Designing a minibinder against a YHS domain protein

The target is a YHS domain-containing protein from Alphaproteobacteria.

Target sequence: MRSLFLRLTSLALLAAPLPAAAQAANSPAPEISVEADHLAARGYDVTAYFLQGRPLRGSKAHQTQYKGATWQFASAAALAKFKADPAVYEPQFGGYCAWAVSQGYIAPGDPEQWKIVDGKLYLNFNARAKELWEADQDDAIRRGQANWPKVLTNNQNN

Starting binder: MLKQLYKALQKLAKRILKGRRGKGRKKDEAAFEIMEEVYKRYAKGDEEAKRRYKQLKNLYKKEFKK

Modelled complex:
Amino acid sequence: MRSLFLRLTSLALLAAPLPAAAQAANSPAPEISVEADHLAARGYDVTAYFLQGRPLRGSKAHQTQYKGATWQFASAAALAKFKADPAVYEPQFGGYCAWAVSQGYIAPGDPEQWKIVDGKLYLNFNARAKELWEADQDDAIRRGQANWPKVLTNNQNN
Amino acid sequence: MLKQLYKALQKLAKRILKGRRGKGRKKDEAAFEIMEEVYKRYAKGDEEAKRRYKQLKNLYKKEFKK
Repeated sequence: MRSLFLRLTSLALLAAPLPAAAQAANSPAPEISVEADHLAARGYDVTAYFLQGRPLRGSKAHQTQYKGATWQFASAAALAKFKADPAVYEPQFGGYCAWAVSQGYIAPGDPEQWKIVDGKLYLNFNARAKELWEADQDDAIRRGQANWPKVLTNNQNN
Repeated sequence: MLKQLYKALQKLAKRILKGRRGKGRKKDEAAFEIMEEVYKRYAKGDEEAKRRYKQLKNLYKKEFKK
């Protein structure tokens, strides 16, 4: 009977390489949340949350490339600190919304919606996302860690 | 294409929220608000909007069977 061969042939055709446009739709999102300008954290100085306890804008005068994104800093000293150990200052989950990552999806992080928990920086998309994240914070962090970095693959089962 | 994806997102939100109550509703409302704002703010082409929509659809996979 030809039905089994037709099914195997159909499965093989479905397994064939997809057109470039379809393959682009299957590509993972960037590891670092950036906007069209390729700036991490919308150009905010991520060391400022740790060292000054508040959001500060960086500048083009003090920038570096890290994990495929441009990072900006308010001073040469802040830039030097980041370059010495980026892992200390980079936001968790690539700077994506920590609430969204905990729920199995991605959204940009807002540098004004920040919190440091156990020495780690988290960003959220807006005040509502931050409120939901804080209401169940330990669980949200744990779920986010379990989902990261798998969540970057939007066509995959998480 | 973006207009059609936006309408599909709105229809999906209405369907899921219709059957939700309590804490689950707050989480779903936040997810739809975030994804809608991401769609409006960052979707410049069909592929980015499709990616965000597919993530939302996968998140609520069981709800699509209603």

All structures here, and all verdicts on whether binding rises, falls or holds, are computed rather than measured.

1. Q: Do leucine in place of the binder's Ala31 and tryptophan in place of Gln55 weaken binding? A: Yes, the prediction is weaker. Neither the start nor this variant docks convincingly, so no contacts explain the drop.

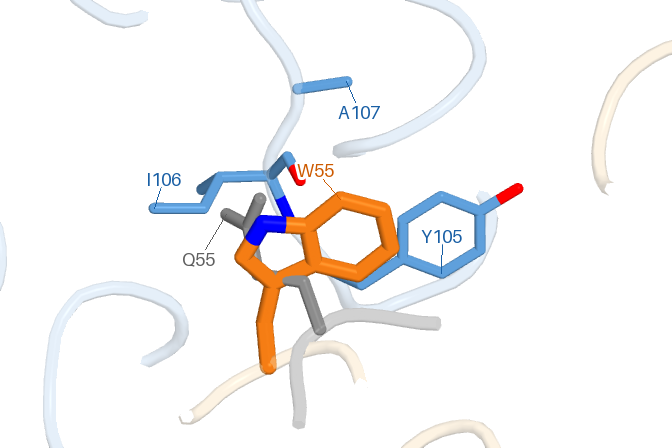
Tryptophan in place of Gln55 near target Tyr105, Ile106 and Ala107, with the old side chain gray, the new orange and the target blue. Dashes in these pictures mark polar contacts in a single prediction; the text goes by what most predictions agree on, which may be fewer bonds.

2. Q: Better, worse or tie: isoleucine in place of Met35, asparagine in place of Arg41, tryptophan in place of Tyr42 and glutamate in place of Arg52? A: A predicted tie. The binder's placement remains uncertain, and the start stays the running best.

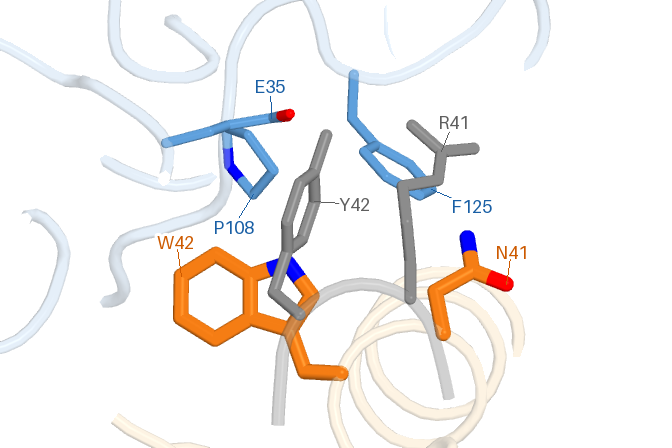
Tryptophan in place of Tyr42 and asparagine in place of Arg41, with target Glu35, Pro108 and Phe125.

3. Q: My budget covers only improvements. Do histidine in place of Arg51 and glutamate in place of Gln55 qualify? A: They do; predicted binding rises sharply, making this the running best. The binder now docks credibly, yet neither third-helix residue keeps in touch with the target. Trimming the binder's strong positive charge may help indirectly, but contacts don't explain the gain.

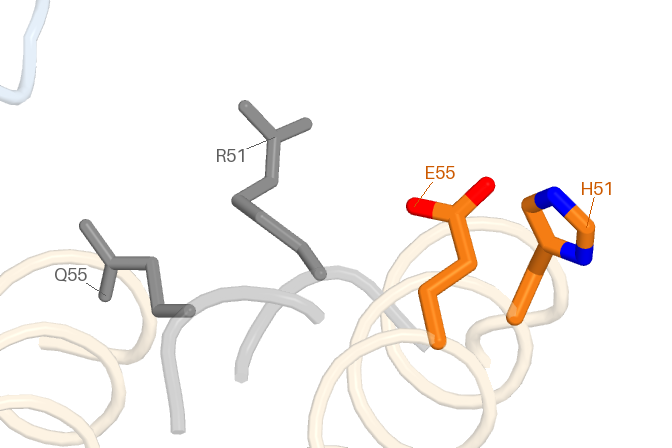
Histidine in place of Arg51 and glutamate in place of Gln55, with no target residue close enough to draw.

4. Q: Do valine in place of Leu12 and isoleucine in place of Val38 make a weaker binder? A: Yes, weaker in the model. On the first helix, Leu12 rests against target Tyr105, which the shorter valine no longer reaches. On the second, Ile38 keeps valine's target partners, Ala107 and Phe125. Either mutation could be responsible.

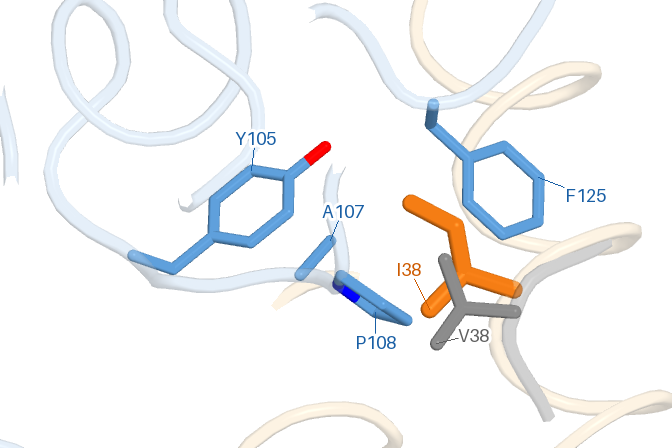
Isoleucine in place of Val38, with target Tyr105, Ala107, Pro108 and Phe125.

5. Q: How would you tag methionine in place of Ala31 with leucine in place of Val38? A: A computed tie, so neither is kept. The binder docks differently: position 31 trades target Trp99 for Tyr105, and position 38 trades target Ala107 for Pro108 while holding Phe125. One set of hydrophobic contacts seems to substitute for another.

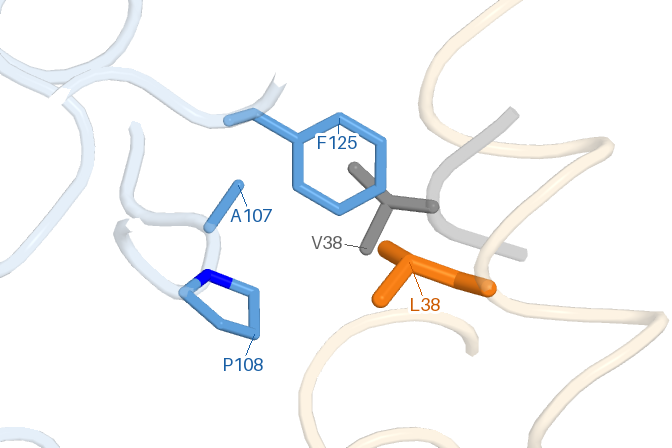
Leucine in place of Val38, with target Ala107, Pro108 and Phe125.

6. Q: Is it worth paying for asparagine in place of Lys11, phenylalanine in place of Leu12, methionine in place of Ala31 and valine in place of Tyr42? A: No; predicted binding falls. Phe12 keeps target Tyr105, and Met31 adds target Gln103 to Trp99. But the shorter Asn11 loses lysine's hydrogen bond to the backbone of target Asn155, and Val42 lacks the ring that lay against target Pro108. The binder also shifts, taking its Ala30 off target Leu132.

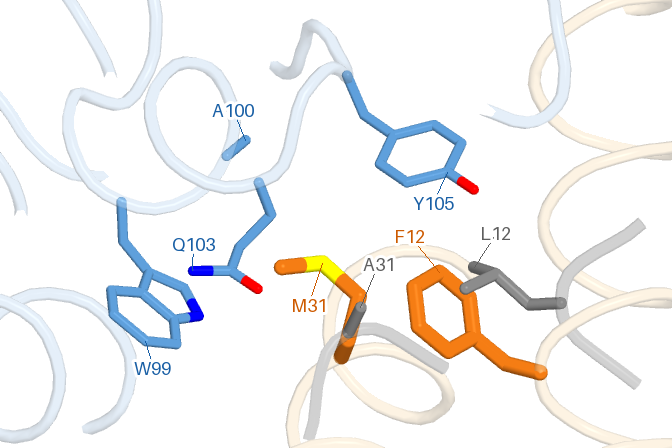
Methionine in place of Ala31 and phenylalanine in place of Leu12, with target Trp99, Ala100, Gln103 and Tyr105.

7. Q: Does binding suffer with tyrosine in place of both Lys7 and Ala30, methionine in place of Arg41 and aspartate in place of Tyr42? A: Yes, heavily by prediction, and no reliable docking remains. Lys7 had no lasting contact, but Ala30 nestled against target Trp99 and Leu132, where a ring may crowd. Arg41 formed a salt bridge with target Glu35 and leaned on Phe125, while Tyr42 covered target Pro108. Methionine cannot make that bridge, and aspartate is a poor hydrophobic partner.

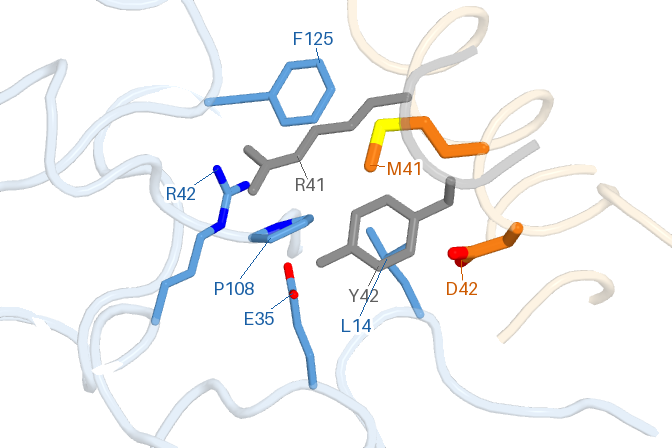
Methionine in place of Arg41 and aspartate in place of Tyr42, with target Glu35, Arg42, Pro108 and Phe125.

8. Q: Better, worse or tie: arginine in place of Lys3, isoleucine in place of Gln4, serine in place of Ala31 and leucine in place of Lys65? A: Far better in the model, and all four join the running best. Gln4 only grazed target Asn157, whereas Ile4 settles against target Ile106, a hydrophobic match that plausibly helps. Arg3 now brushes target Ala25, Ser31 eases off target Trp99 to a light touch, and Leu65 stays clear. The binder's Lys27 also gains salt bridges to target Asp136 and Asp139, and its Val38 adds target Pro108.

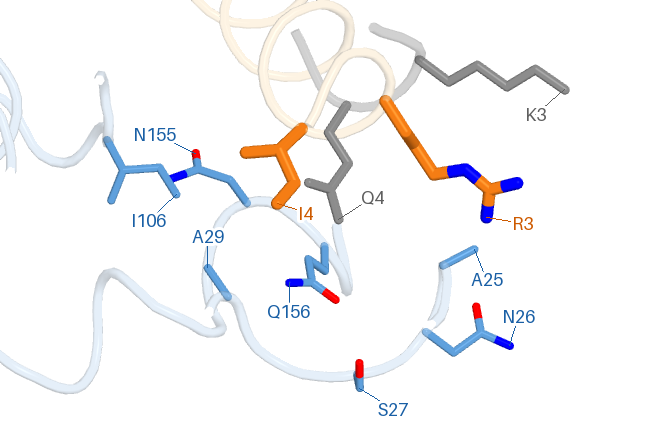
Isoleucine in place of Gln4 and arginine in place of Lys3, with target Ala25, Ile106, Asn155 and Gln156.

9. Q: Do valine in place of Ile4 and alanine in place of Arg41 earn a spot on my budget? A: They don't; predicted binding plunges and the docking becomes uncertain. Both shorten side chains that met the target, Ile4 at Ile106 and Arg41 at Phe125. Removing Arg41's positive charge from beside target Arg42 apparently cannot compensate.

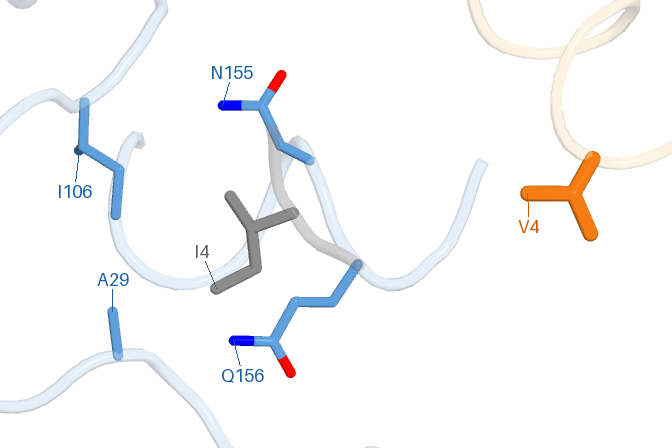
Valine in place of Ile4, with target Ala29, Ile106, Asn155 and Gln156.

10. Q: Would glutamine in place of Ser31 and tryptophan in place of Met35 weaken the binder? A: Yes, by a wide computed margin. Gln31 presses more closely on target Trp99, and Trp35 adds target Trp99 and Ala100 to methionine's partner, Tyr105. But the binder moves, perhaps to fit the bulk, and its Ile4, Leu12 and Lys27 lose target Ile106, Tyr105 and Asp136 respectively. Local gains can cost contacts elsewhere.

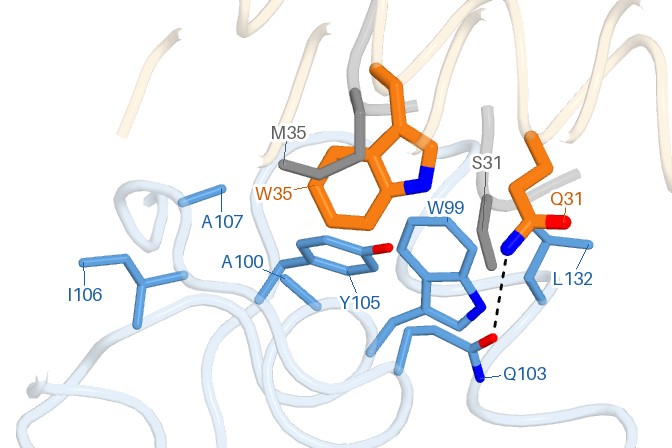
Tryptophan in place of Met35 and glutamine in place of Ser31, with target Trp99, Ala100, Gln103 and Tyr105.

11. Q: Which tag fits glutamate in place of Met35 with lysine in place of Val38? A: Far worse, as predicted. Glu35 still meets target Tyr105, and Lys38 hydrogen-bonds to the backbone of target Ile106 but gives up Phe125. The binder shifts, and its Ile4, Ala8 and Leu12 lose their hold on target Ile106 and Tyr105. Charges probably suit this hydrophobic patch poorly.

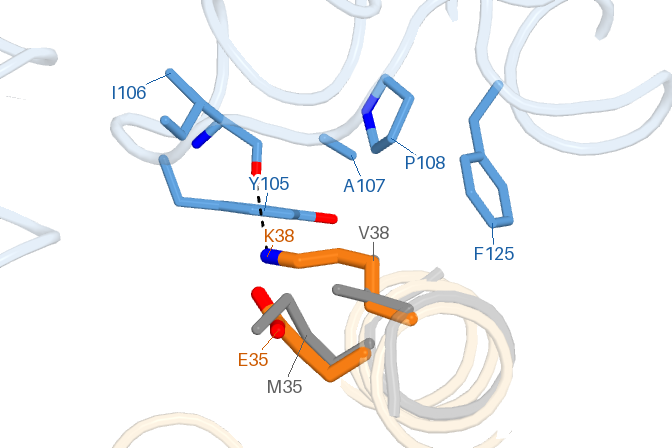
Lysine in place of Val38 and glutamate in place of Met35, with target Tyr105, Ile106, Ala107, Pro108 and Phe125.

12. Q: Should I spend on glutamine in place of Arg3 and isoleucine in place of Val38? A: No; modelled binding drops steeply. Gln3 loses a faint contact with target Ala25, and Ile38 keeps target Ala107, Pro108 and Phe125, so the contacts hardly explain it. Both variants carrying Ile38 lose, though neither tests it alone.

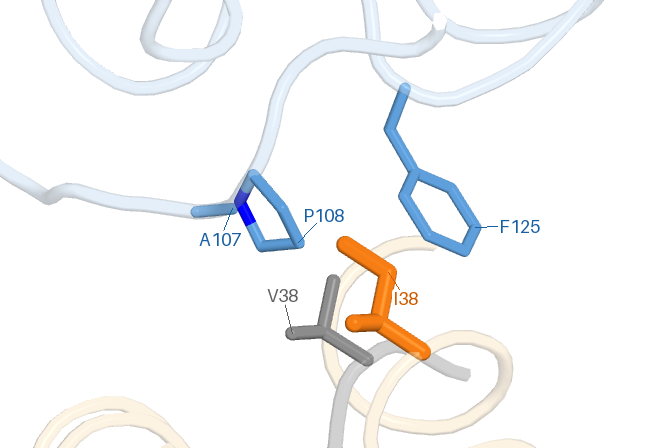
Isoleucine in place of Val38, with target Ala107, Pro108 and Phe125.

13. Q: Does lysine in place of both Ile4 and Val38 give a weaker binder? A: Yes, far weaker by prediction. Lys4 leaves target Ile106 and merely skims Asn155 and Asn158. Lys38 again bonds to the backbone of target Ile106, but abandons Pro108 and Phe125. As the binder moves, its Ala8 and Leu12 leave target Tyr105. New hydrogen bonds seem a poor trade for that packing.

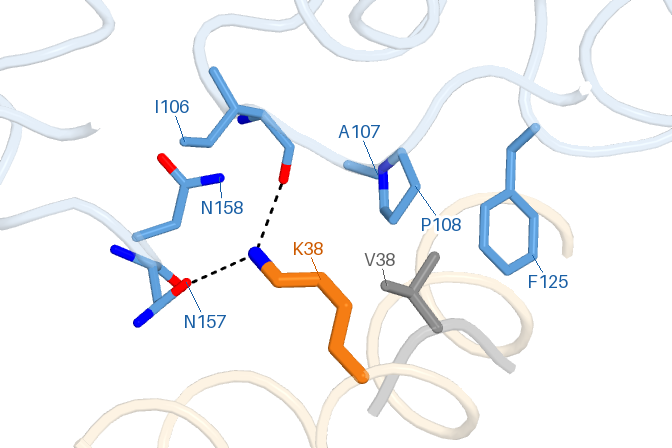
Lysine in place of Val38, with target Ile106, Ala107, Pro108 and Phe125.

14. Q: Better, worse or tie: aspartate in place of Arg3, tyrosine in place of Ala30, alanine in place of Met35 and phenylalanine in place of Glu37? A: Far worse in the model. The first three retain their respective target partners, Ala25, Leu132 and Tyr105, and Phe37 firms up a light contact with target Phe125. The damage may lie elsewhere: the binder's Leu12 loses target Tyr105, and its Lys27 loses the bridge to target Asp139.

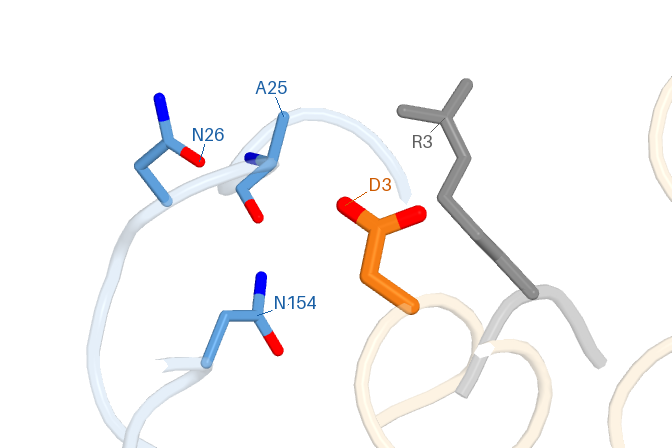
Aspartate in place of Arg3, with target Ala25, Asn26 and Asn154.

15. Q: Do asparagine in place of Lys7 and glutamate in place of Lys27 qualify as an improvement? A: They do; predicted binding rises, giving a new running best. Lys7 only brushed target Asn155, while Asn7's amide hydrogen-bonds to its backbone and the side chain fits against target Asn155 and Asn158. Lys27 bridged target Asp136 and Asp139 but sat near the like-charged Arg143. Glu27 pairs with that arginine and lies against target Trp99 and Gln103, though it now neighbours Asp139's negative charge. Either mutation may drive the gain.

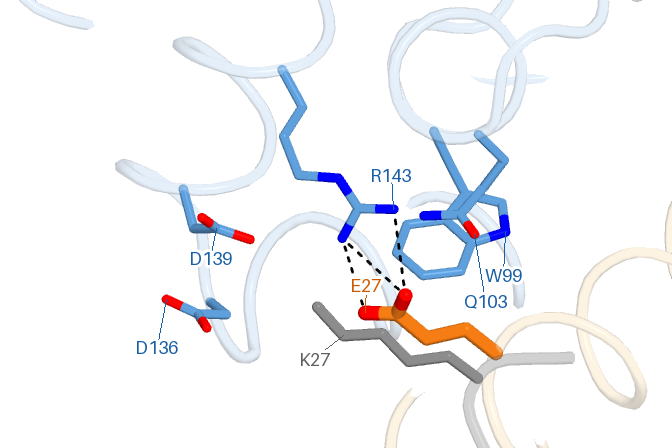
Glutamate in place of Lys27, with target Trp99, Gln103, Asp136, Asp139 and Arg143.

16. Q: Is the binder weaker with glutamine in place of Ile4 and valine in place of Ala30? A: Yes, much weaker as computed. Gln4 keeps target Ile106 and bonds to the backbone of target Ser27, but loses Gln156. Val30 adds target Arg128 and Ala129 to Leu132. Yet the binder shifts, and its Asn7 and Lys11 lose their hydrogen bonds to target Asn155, which may outweigh those additions.

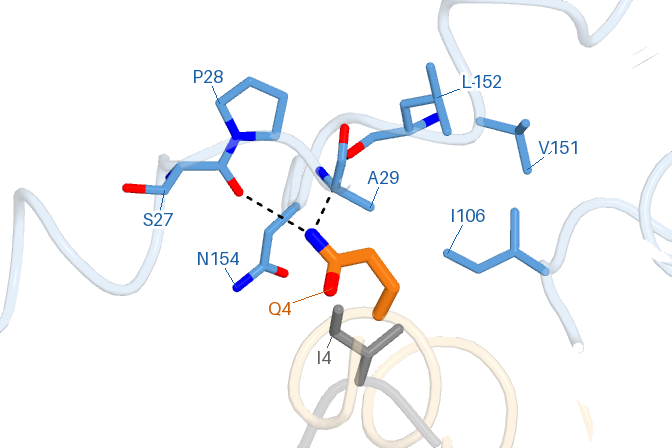
Glutamine in place of Ile4, with target Ser27, Pro28, Ala29 and Ile106.

17. Q: How would you tag lysine in place of Gly19 with glutamate in place of Lys26? A: Worse, by prediction. Neither position holds a target contact before or after, yet the binder's Ile4 loses target Gln156 and its Ile34 loses target Leu132. Gly19 sits in a loop, so replacing this flexible residue might alter how the helices lie.

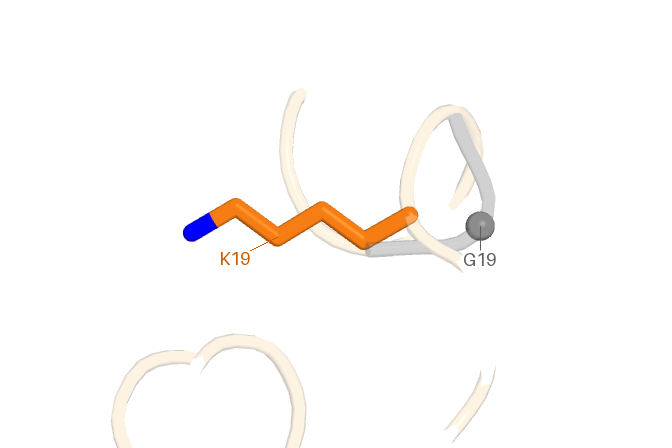
Lysine in place of Gly19, with no target residue close enough to draw.

The best design overall is variant 15, which also carries the mutations of variants 3 and 8. It is predicted to bind far better than the start, with a confidently modelled interface.

Final binder: MLRILYNALQKLAKRILKGRRGKGRKEDEASFEIMEEVYKRYAKGDEEAKHRYKELKNLYKKEFLK

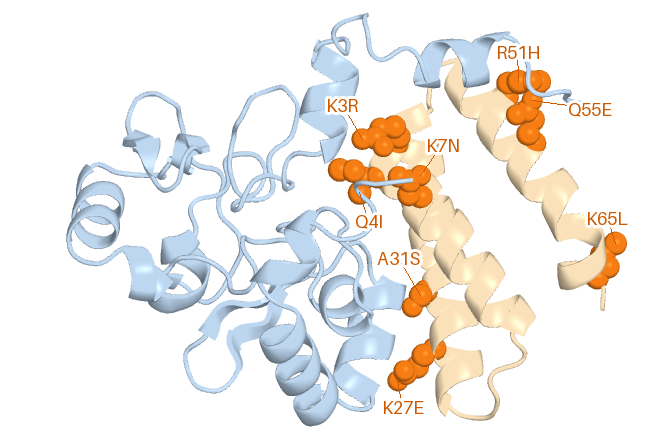
The final complex, with the target pale blue, the binder pale orange and side chains that differ from the start as orange spheres.

What does this target want? Every variant combines mutations, so these preferences are inferred. The predictions favor a hydrophobic center: binder Ile4 on target Ile106, binder Ala8, Leu12 and Met35 around target Tyr105, and binder Val38 on target Ala107 and Phe125. Beside it, they favor a small Ala30 and an aliphatic Ile34 at target Leu132, a long Arg41 along target Phe125, and an aromatic Tyr42 on target Pro108.

Around the rim, they favor hydrogen-bonding side chains: binder Arg3 to the backbone of target Ala25 and Gln156, Asn7 and Lys11 to target Asn155, Arg15 to target Tyr105, Glu37 to target Asn126, and Tyr42 to target Glu35. Binder Lys23 and Glu27 supply opposite charges for target Asp136 and Arg143. Away from the interface, the His51 and Glu55 pair is worth keeping.

The predictions argue against shorter or polar residues at binder position 4, larger ones at 30, charge at 35 or 38, and any extra bulk that pulls the first helix off target Tyr105 and Ile106.